# Fitting a minibinder to a Bacillus alkaline-shock protein

The surface this binder covers combines two strands and their connecting loop, near the target's N-terminus, with a partly hydrophobic patch on neighboring helices. The target is a putative alkaline-shock protein from the Bacillus cereus group, possibly just one domain of it. The 79-residue minibinder meets it with a strand, two helices and adjoining loops.

Target sequence: MEINSNHGKIEVTEDVIAQMAGNIVMSIPGIVGMVSVKRIKDGVAELLKREQYQKGIVILKNEDGIDLRLHVVMVSGMRLVDIAANVQNQVYEQMGQFGLQINQVHVCIEGIQIQG

Starting binder: SHRLVVRFTFPDEDDDDDIRFAIDLGSPESRERFSELLRAFRERIRRSGRASRQDRPILRFLYFILFNLIAERIRRRRQ

In silico complex, binder last:
Amino acid sequence: MEINSNHGKIEVTEDVIAQMAGNIVMSIPGIVGMVSVKRIKDGVAELLKREQYQKGIVILKNEDGIDLRLHVVMVSGMRLVDIAANVQNQVYEQMGQFGLQINQVHVCIEGIQIQG
Amino acid sequence: SHRLVVRFTFPDEDDDDDIRFAIDLGSPESRERFSELLRAFRERIRRSGRASRQDRPILRFLYFILFNLIAERIRRRRQ
Repeated sequence: MEINSNHGKIEVTEDVIAQMAGNIVMSIPGIVGMVSVKRIKDGVAELLKREQYQKGIVILKNEDGIDLRLHVVMVSGMRLVDIAANVQNQVYEQMGQFGLQINQVHVCIEGIQIQG
Repeated sequence: SHRLVVRFTFPDEDDDDDIRFAIDLGSPESRERFSELLRAFRERIRRSGRASRQDRPILRFLYFILFNLIAERIRRRRQ
């Protein structure tokens, strides 16, 4: 993935994009953590370490830009739809400020932490 | 394996091939090398006297990486 100007070009691996998105998600109130796509089948989600956020994020390239799918655990006691909408808005706006063409942001709620 | 790599490409305005650098953000020297290349990019903007439409987003992108992806790794290693 690349961003260009007359003064230079920056290219990053997809895992950089995923890690950046993960750092944004983890700053949002109501998010407990992210979980690996491969571990979801057990019904008990293990939270990813900061260095592993890319394992909970799927990047899909299309003609309009990129789509992001985010696998998260949310706290109980807050409206999940409001948390998800805020995640979508923040990821879209902040990643857009980097010059990336973000199309869709999908929030997959994989667990809810009680007493969070 | 999943590697966090950033590549800088600096064009030569006068003639020659581009100058390219690759930084593995997980390497011990990543903070210093990334900062040097970020500084080089900013200096090119300053010396040219003209900014492109993409310069501000690129700078935001690079500073986010420096402070959130590189600096965080250094803090963890001090534990």

All structures and binding outcomes here are computational predictions, and none has been measured. Each design is made from the best design so far and compared with it. Edits always refer to the binder.

## 1. H2L

Q: Binder H2, in the N-terminal loop, rests on target D15 and hydrogen-bonds to it. What does H2L do?

A: It is computed to be unfavorable, so the starting design stays. Leucine touches target D15, V16 and Q19 but cannot form the hydrogen bond. The acidic D15 probably prefers a polar partner to broader hydrophobic contact.

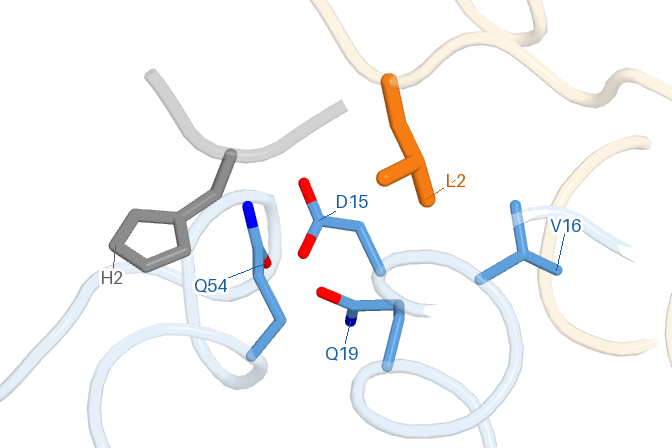
H2L near target D15, V16 and Q19, with the old side chain gray, the new one orange and target residues blue. The close-ups each come from a single predicted structure, whose polar contacts are dashed; the discussion ignores those that don't recur across predictions.

## 2. F41L

Q: Binder F41, in the first helix, lies against target H7 and G8. Can leucine take its place in F41L?

A: The swap is computed to be strongly unfavorable, and the binder cannot be placed reliably. Glycine leaves the target's backbone exposed, and a flat ring may cover it better than a branched chain.

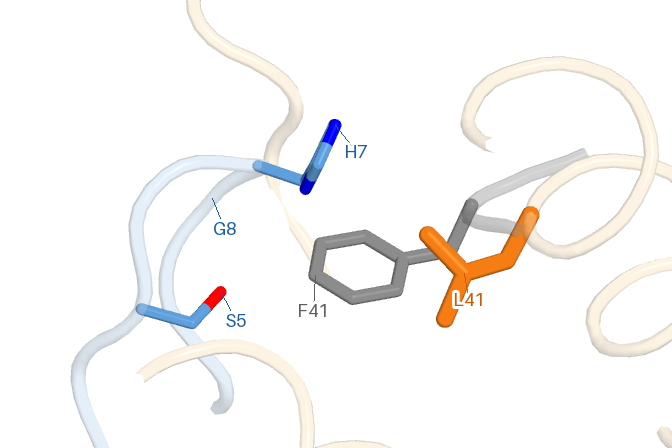
F41L beside target S5, H7 and G8.

## 3. H2Y+T9M

Q: Binder H2 bonds to target D15, while T9, in the binder's strand, pairs with and leans on target K9. How does H2Y+T9M fare?

A: This pair is computed to be very unfavorable and yields no trustworthy complex. Tyrosine may fit D15 poorly, or the strand may miss threonine, which favors an extended backbone. The effects cannot be separated.

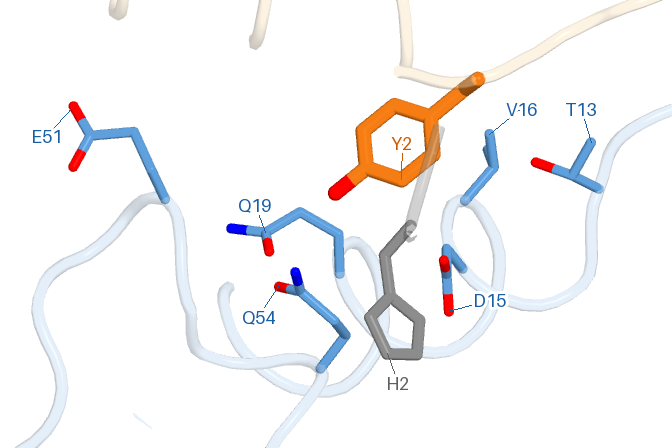
H2Y, overlaid on the earlier pose, near target D15, V16 and Q19.

## 4. V6Y

Q: Binder V6, midway along the strand, touches target V12. What happens with V6Y?

A: The result is computed to be highly unfavorable, with the binder's position uncertain. Tyrosine is much larger than valine and may not fit between the paired strands and the target's nearby helix.

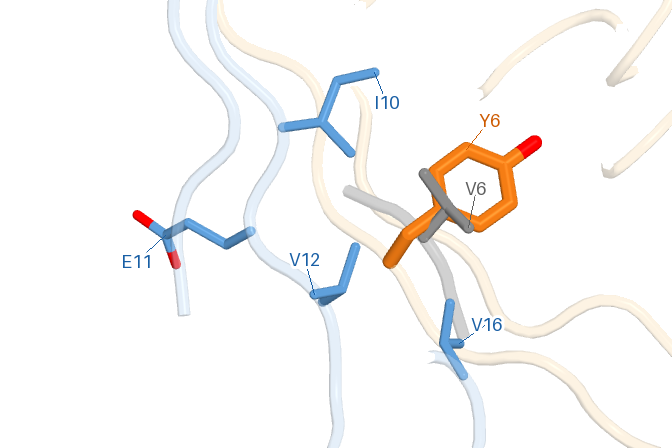
V6Y among target I10, E11, V12 and V16.

## 5. R3I

Q: Binder R3, just before the strand, hydrogen-bonds through its backbone to target T13. Does the side chain matter in R3I?

A: Apparently so: the edit is computed to be strongly unfavorable, and no dependable arrangement emerges. The contacts do not explain this, since isoleucine offers the same backbone groups.

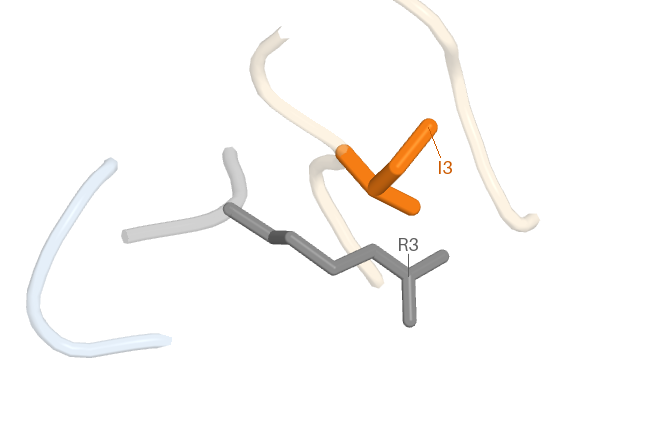
R3I, with no target residue close enough to draw.

## 6. N68G

Q: Binder N68, in the second helix, only grazes target N23. What follows from N68G?

A: It is computed to be unfavorable by a wide margin. Glycine makes no lasting contact, and binder R3 and V5 lose their hydrogen bonds to target T13. Glycine tends to weaken helices, so a looser scaffold may disturb the distant strand.

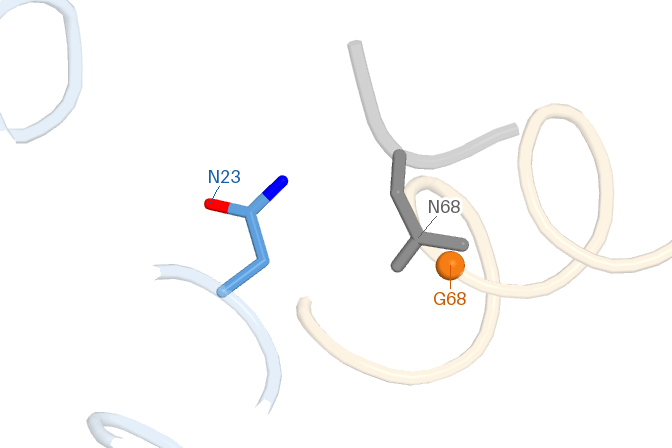
N68G opposite target N23.

## 7. S52H+I65M

Q: Binder S52, in a loop, skims target S5, N6 and H7, and I65, in the second helix, sits on target M20. What about S52H+I65M?

A: Together they are computed to be very unfavorable. The histidine settles on target N6, but the methionine hardly reaches M20, and binder H2 loses its bond to target D15. Poorer packing on M20 may contribute, though neither edit is tested alone.

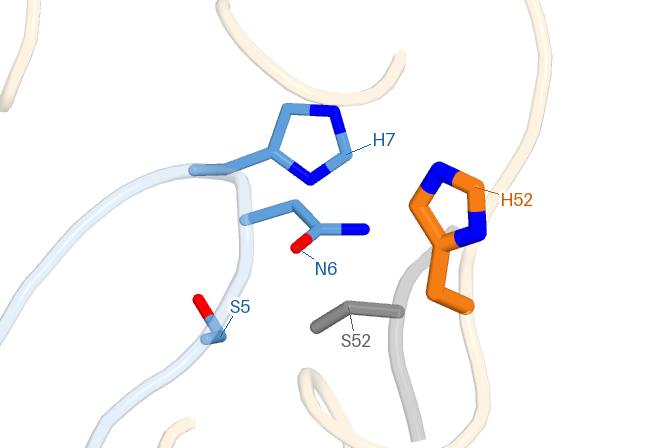
S52H beside target S5, N6 and H7.

## 8. E72F+R73Q

Q: In the binder's C-terminal loop, E72 forms a salt bridge with target R50, and R73 has no regular partner. How does E72F+R73Q compare?

A: The combination is computed to be strongly unfavorable. Phenylalanine lies on R50 without the charge pairing, and the glutamine stays clear of the target. Binder F41, I58 and F61 each lose some packing, but the contacts do not reveal which edit causes this.

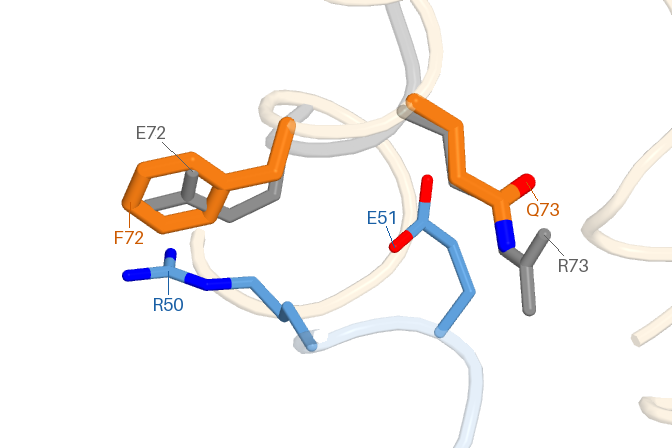
E72F+R73Q near target R50 and E51.

## 9. L4Y+R7Q

Q: Binder L4, ahead of the strand, nestles against target D15, V16 and Q19, and R7 pairs its backbone with target E11. What does L4Y+R7Q bring?

A: This design is computed to be highly unfavorable and cannot be positioned with confidence. Tyrosine may crowd leucine's site, or the loss of a positive charge near the acidic E11 may matter.

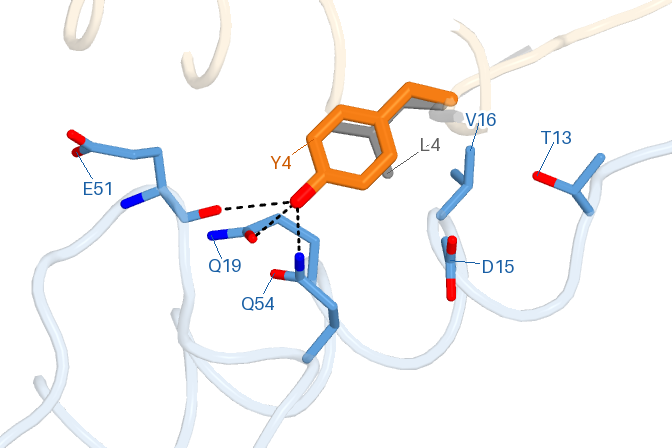
L4Y near target D15, V16 and Q19.

## 10. F8D

Q: Binder F8, on the strand, covers target I10. What is the effect of F8D?

A: The edit is computed to be severely unfavorable, leaving the binding mode unresolved. Aspartate is short, charged and poorly suited to strands, so it probably makes a bad neighbor for the hydrophobic I10.

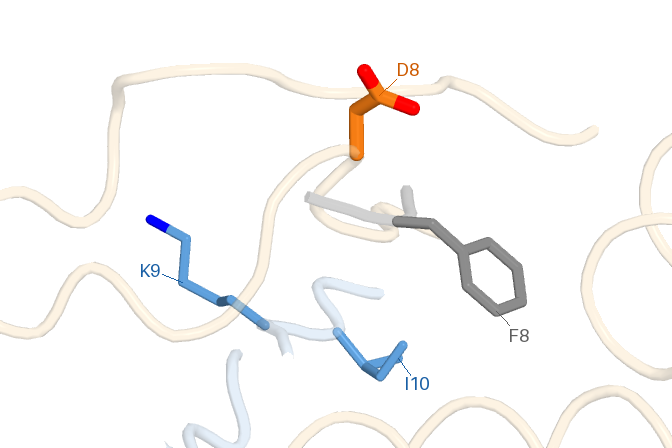
F8D, overlaid on the earlier pose, beside target K9 and I10.

## 11. L4I+R7P

Q: Binder L4 touches target D15, V16 and Q19, and R7 shares backbone hydrogen bonding with target E11. How does L4I+R7P turn out?

A: It is computed to be very unfavorable, with no credible placement. Proline lacks the amide hydrogen used in strand pairing, and isoleucine branches closer to the backbone than leucine. Either could upset the fit.

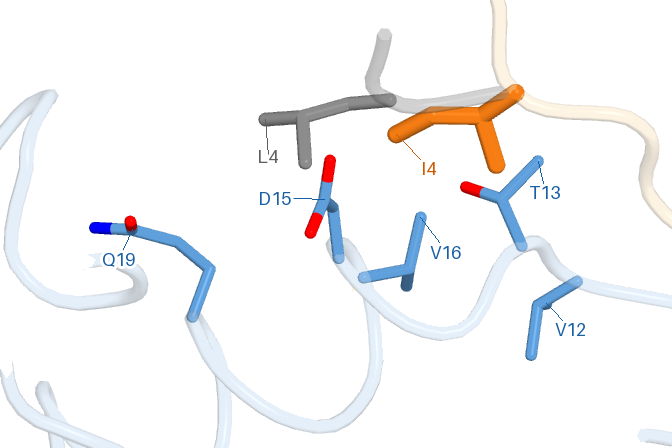
L4I, overlaid on the earlier pose, near target D15, V16 and Q19.

## 12. I58S

Q: Binder I58, in the second helix, presses on target I3, N4 and S5. What changes with I58S?

A: Serine here is computed to be strongly unfavorable. It only brushes those residues and target I10, while binder Q54 and D55 lose contact with target S5. A small polar side chain probably leaves the hydrophobic face of these strands underfilled.

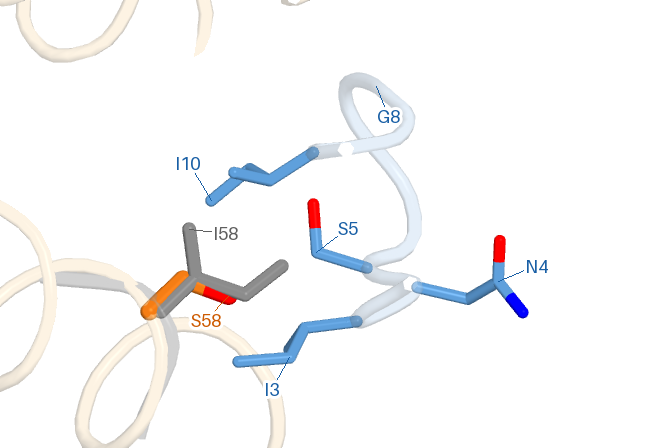
I58S facing target I3, N4, S5 and I10.

## 13. I45T

Q: Binder I45, in the first helix, leans on target H7. How does I45T perform?

A: Its effect is computed to be large and unfavorable, so the starting design remains the best design so far. Threonine still touches H7, but binder F41 leaves target G8 and binder Q54 leaves target S5. The smaller, more polar residue may support the packing around this loop less well.

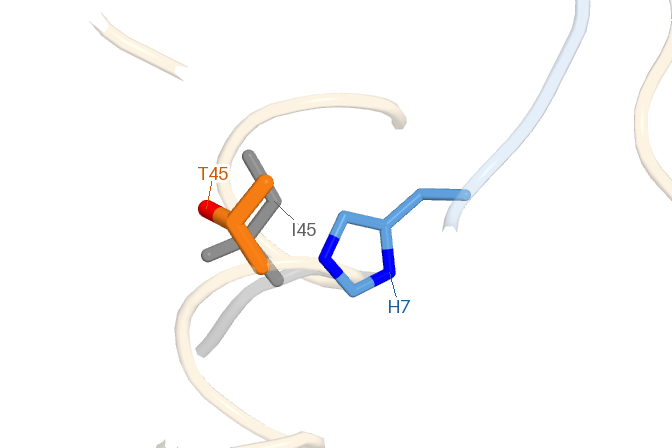
I45T against target H7.

## 14. P57A

Q: Binder P57, early in the second helix, rests on target F98. What comes of P57A?

A: The edit is computed to be favorable and is carried forward. Alanine only lightly touches target Q97, F98 and G99, but binder R60 now hydrogen-bonds to the backbone of Q97. Binder S48 also reaches target H7, and binder I58 reaches target I10. Replacing the rigid proline with helix-friendly alanine may let the helix seat better.

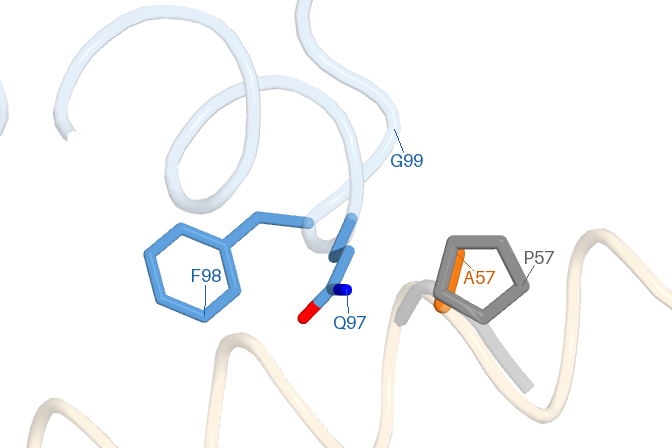
P57A beside target Q97, F98 and G99.

## 15. H2I+I65F

Q: Binder H2 hydrogen-bonds to target D15, and I65 sits on target M20. What does H2I+I65F do?

A: The pair is computed to be highly unfavorable. The new isoleucine has no persistent contact, the phenylalanine meets target V16 instead of M20, and binder V5 loses its backbone pairing with target T13. Both edits give up an existing interaction, so either may be responsible.

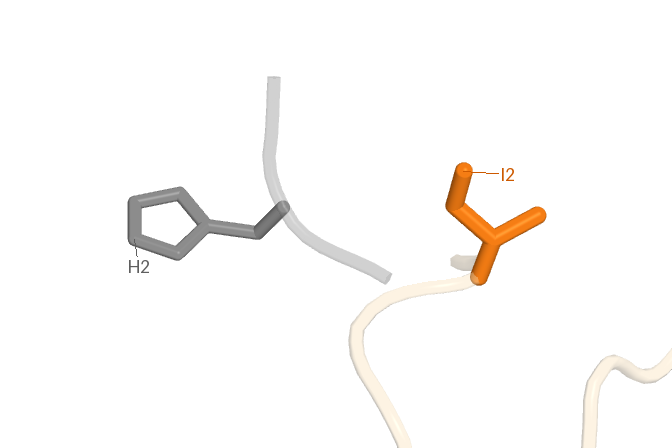
H2I, with no target residue close enough to draw.

## 16. F61M+E72L

Q: Binder F61, in the second helix, reaches target I3, I10, V12, I17, M20 and F98, while E72 lies against target R50. How does F61M+E72L fare?

A: This combination is computed to be favorable, and both edits join P57A in the best design so far. Methionine keeps I3, I10, M20 and F98, gives up V12 and I17, and adds target L100. The leucine scarcely meets R50, so an acid is evidently not essential there. A flexible methionine may suit the hydrophobic pocket better than a rigid ring, but neither edit can be credited alone.

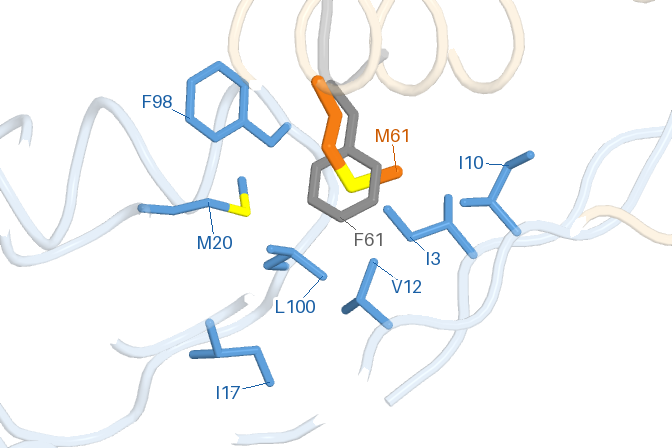
F61M among target I3, I10, V12, I17, M20, F98 and L100.

## 17. V5I+R75E

Q: Binder V5, on the strand, touches and hydrogen-bonds to target T13, while R75, in the tail, makes no lasting contact. What happens with V5I+R75E?

A: The change is computed to be about neutral and is not kept. Isoleucine preserves the contacts with T13, probably because it suits a strand much as valine does. The glutamate stays off the target.

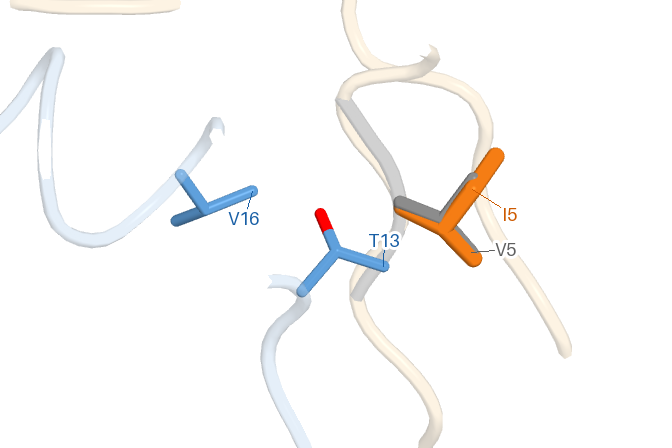
V5I near target T13 and V16.

## 18. I58V+A71I

Q: In the binder's second helix, I58 now lies on target I3 and I10, and A71 has no steady partner. What is the result of I58V+A71I?

A: It is computed to be unfavorable. Valine keeps both contacts and the new isoleucine gains none, but binder M61 loses target L100 and binder D55 stops packing on target H7. As with serine, a smaller residue at 58 may underfill the site, although A71I could also contribute.

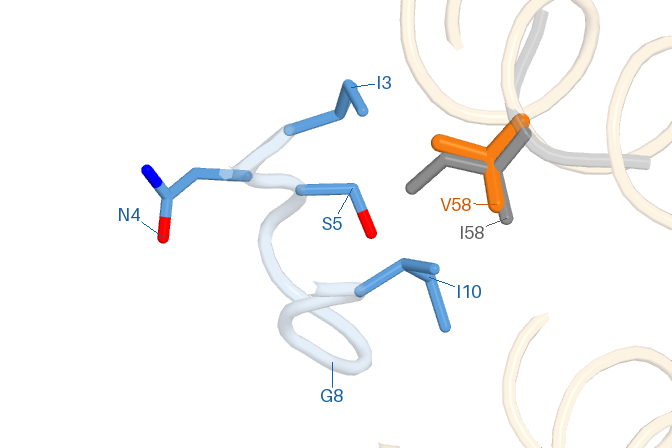
I58V facing target I3 and I10.

## 19. L4I

Q: Binder L4 still lies against target D15, V16 and Q19. What does L4I do on its own?

A: It is computed to be strongly unfavorable. Isoleucine moves onto target V12 as the strand slips by two residues: binder R3 now pairs with target T13, and binder V5 with target E11. Isoleucine's preference for strands may encourage this different register, and leucine's shape appears to matter beyond its hydrophobicity.

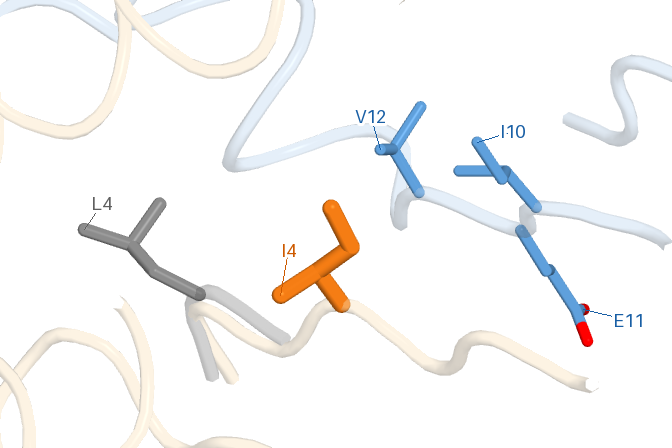
L4I near target I10, E11 and V12, with the old binder overlaid on the new pose.

## The best design and what this target wants

The best design overall is design 16, which carries P57A+F61M+E72L. Against the start it is computed to be strongly favorable, and its interface is predicted with confidence.

Final binder: SHRLVVRFTFPDEDDDDDIRFAIDLGSPESRERFSELLRAFRERIRRSGRASRQDRAILRMLYFILFNLIALRIRRRRQ

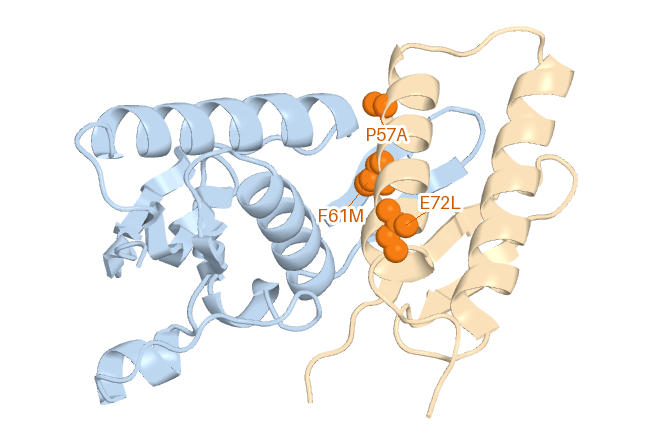
The whole final complex, with the target pale blue, the binder pale orange and the side chains changed from the start as orange spheres.

The predictions favor a binder strand whose V5, R7 and T9 pair with target T13, E11 and K9. Around it, they favor histidine at binder position 2 for target D15, arginine at 3, leucine at 4, compact valine at 6 and phenylalanine at 8 over target I10. Position 5 appears to tolerate isoleucine.

On the helices, the predictions favor binder F41 and I45 against the target's H7 loop, alanine over proline at 57, and a full-sized isoleucine at 58. Binder M61, introduced together with L72, occupies the hydrophobic pocket of target I3, I10, M20, F98 and L100, while binder F64, I65 and L69 cover target M20.

The changes to avoid, by these predictions, are bulk or charge on the strand's hydrophobic face, shifts in its register, smaller side chains at binder positions 41, 45 and 58, and glycine at 68.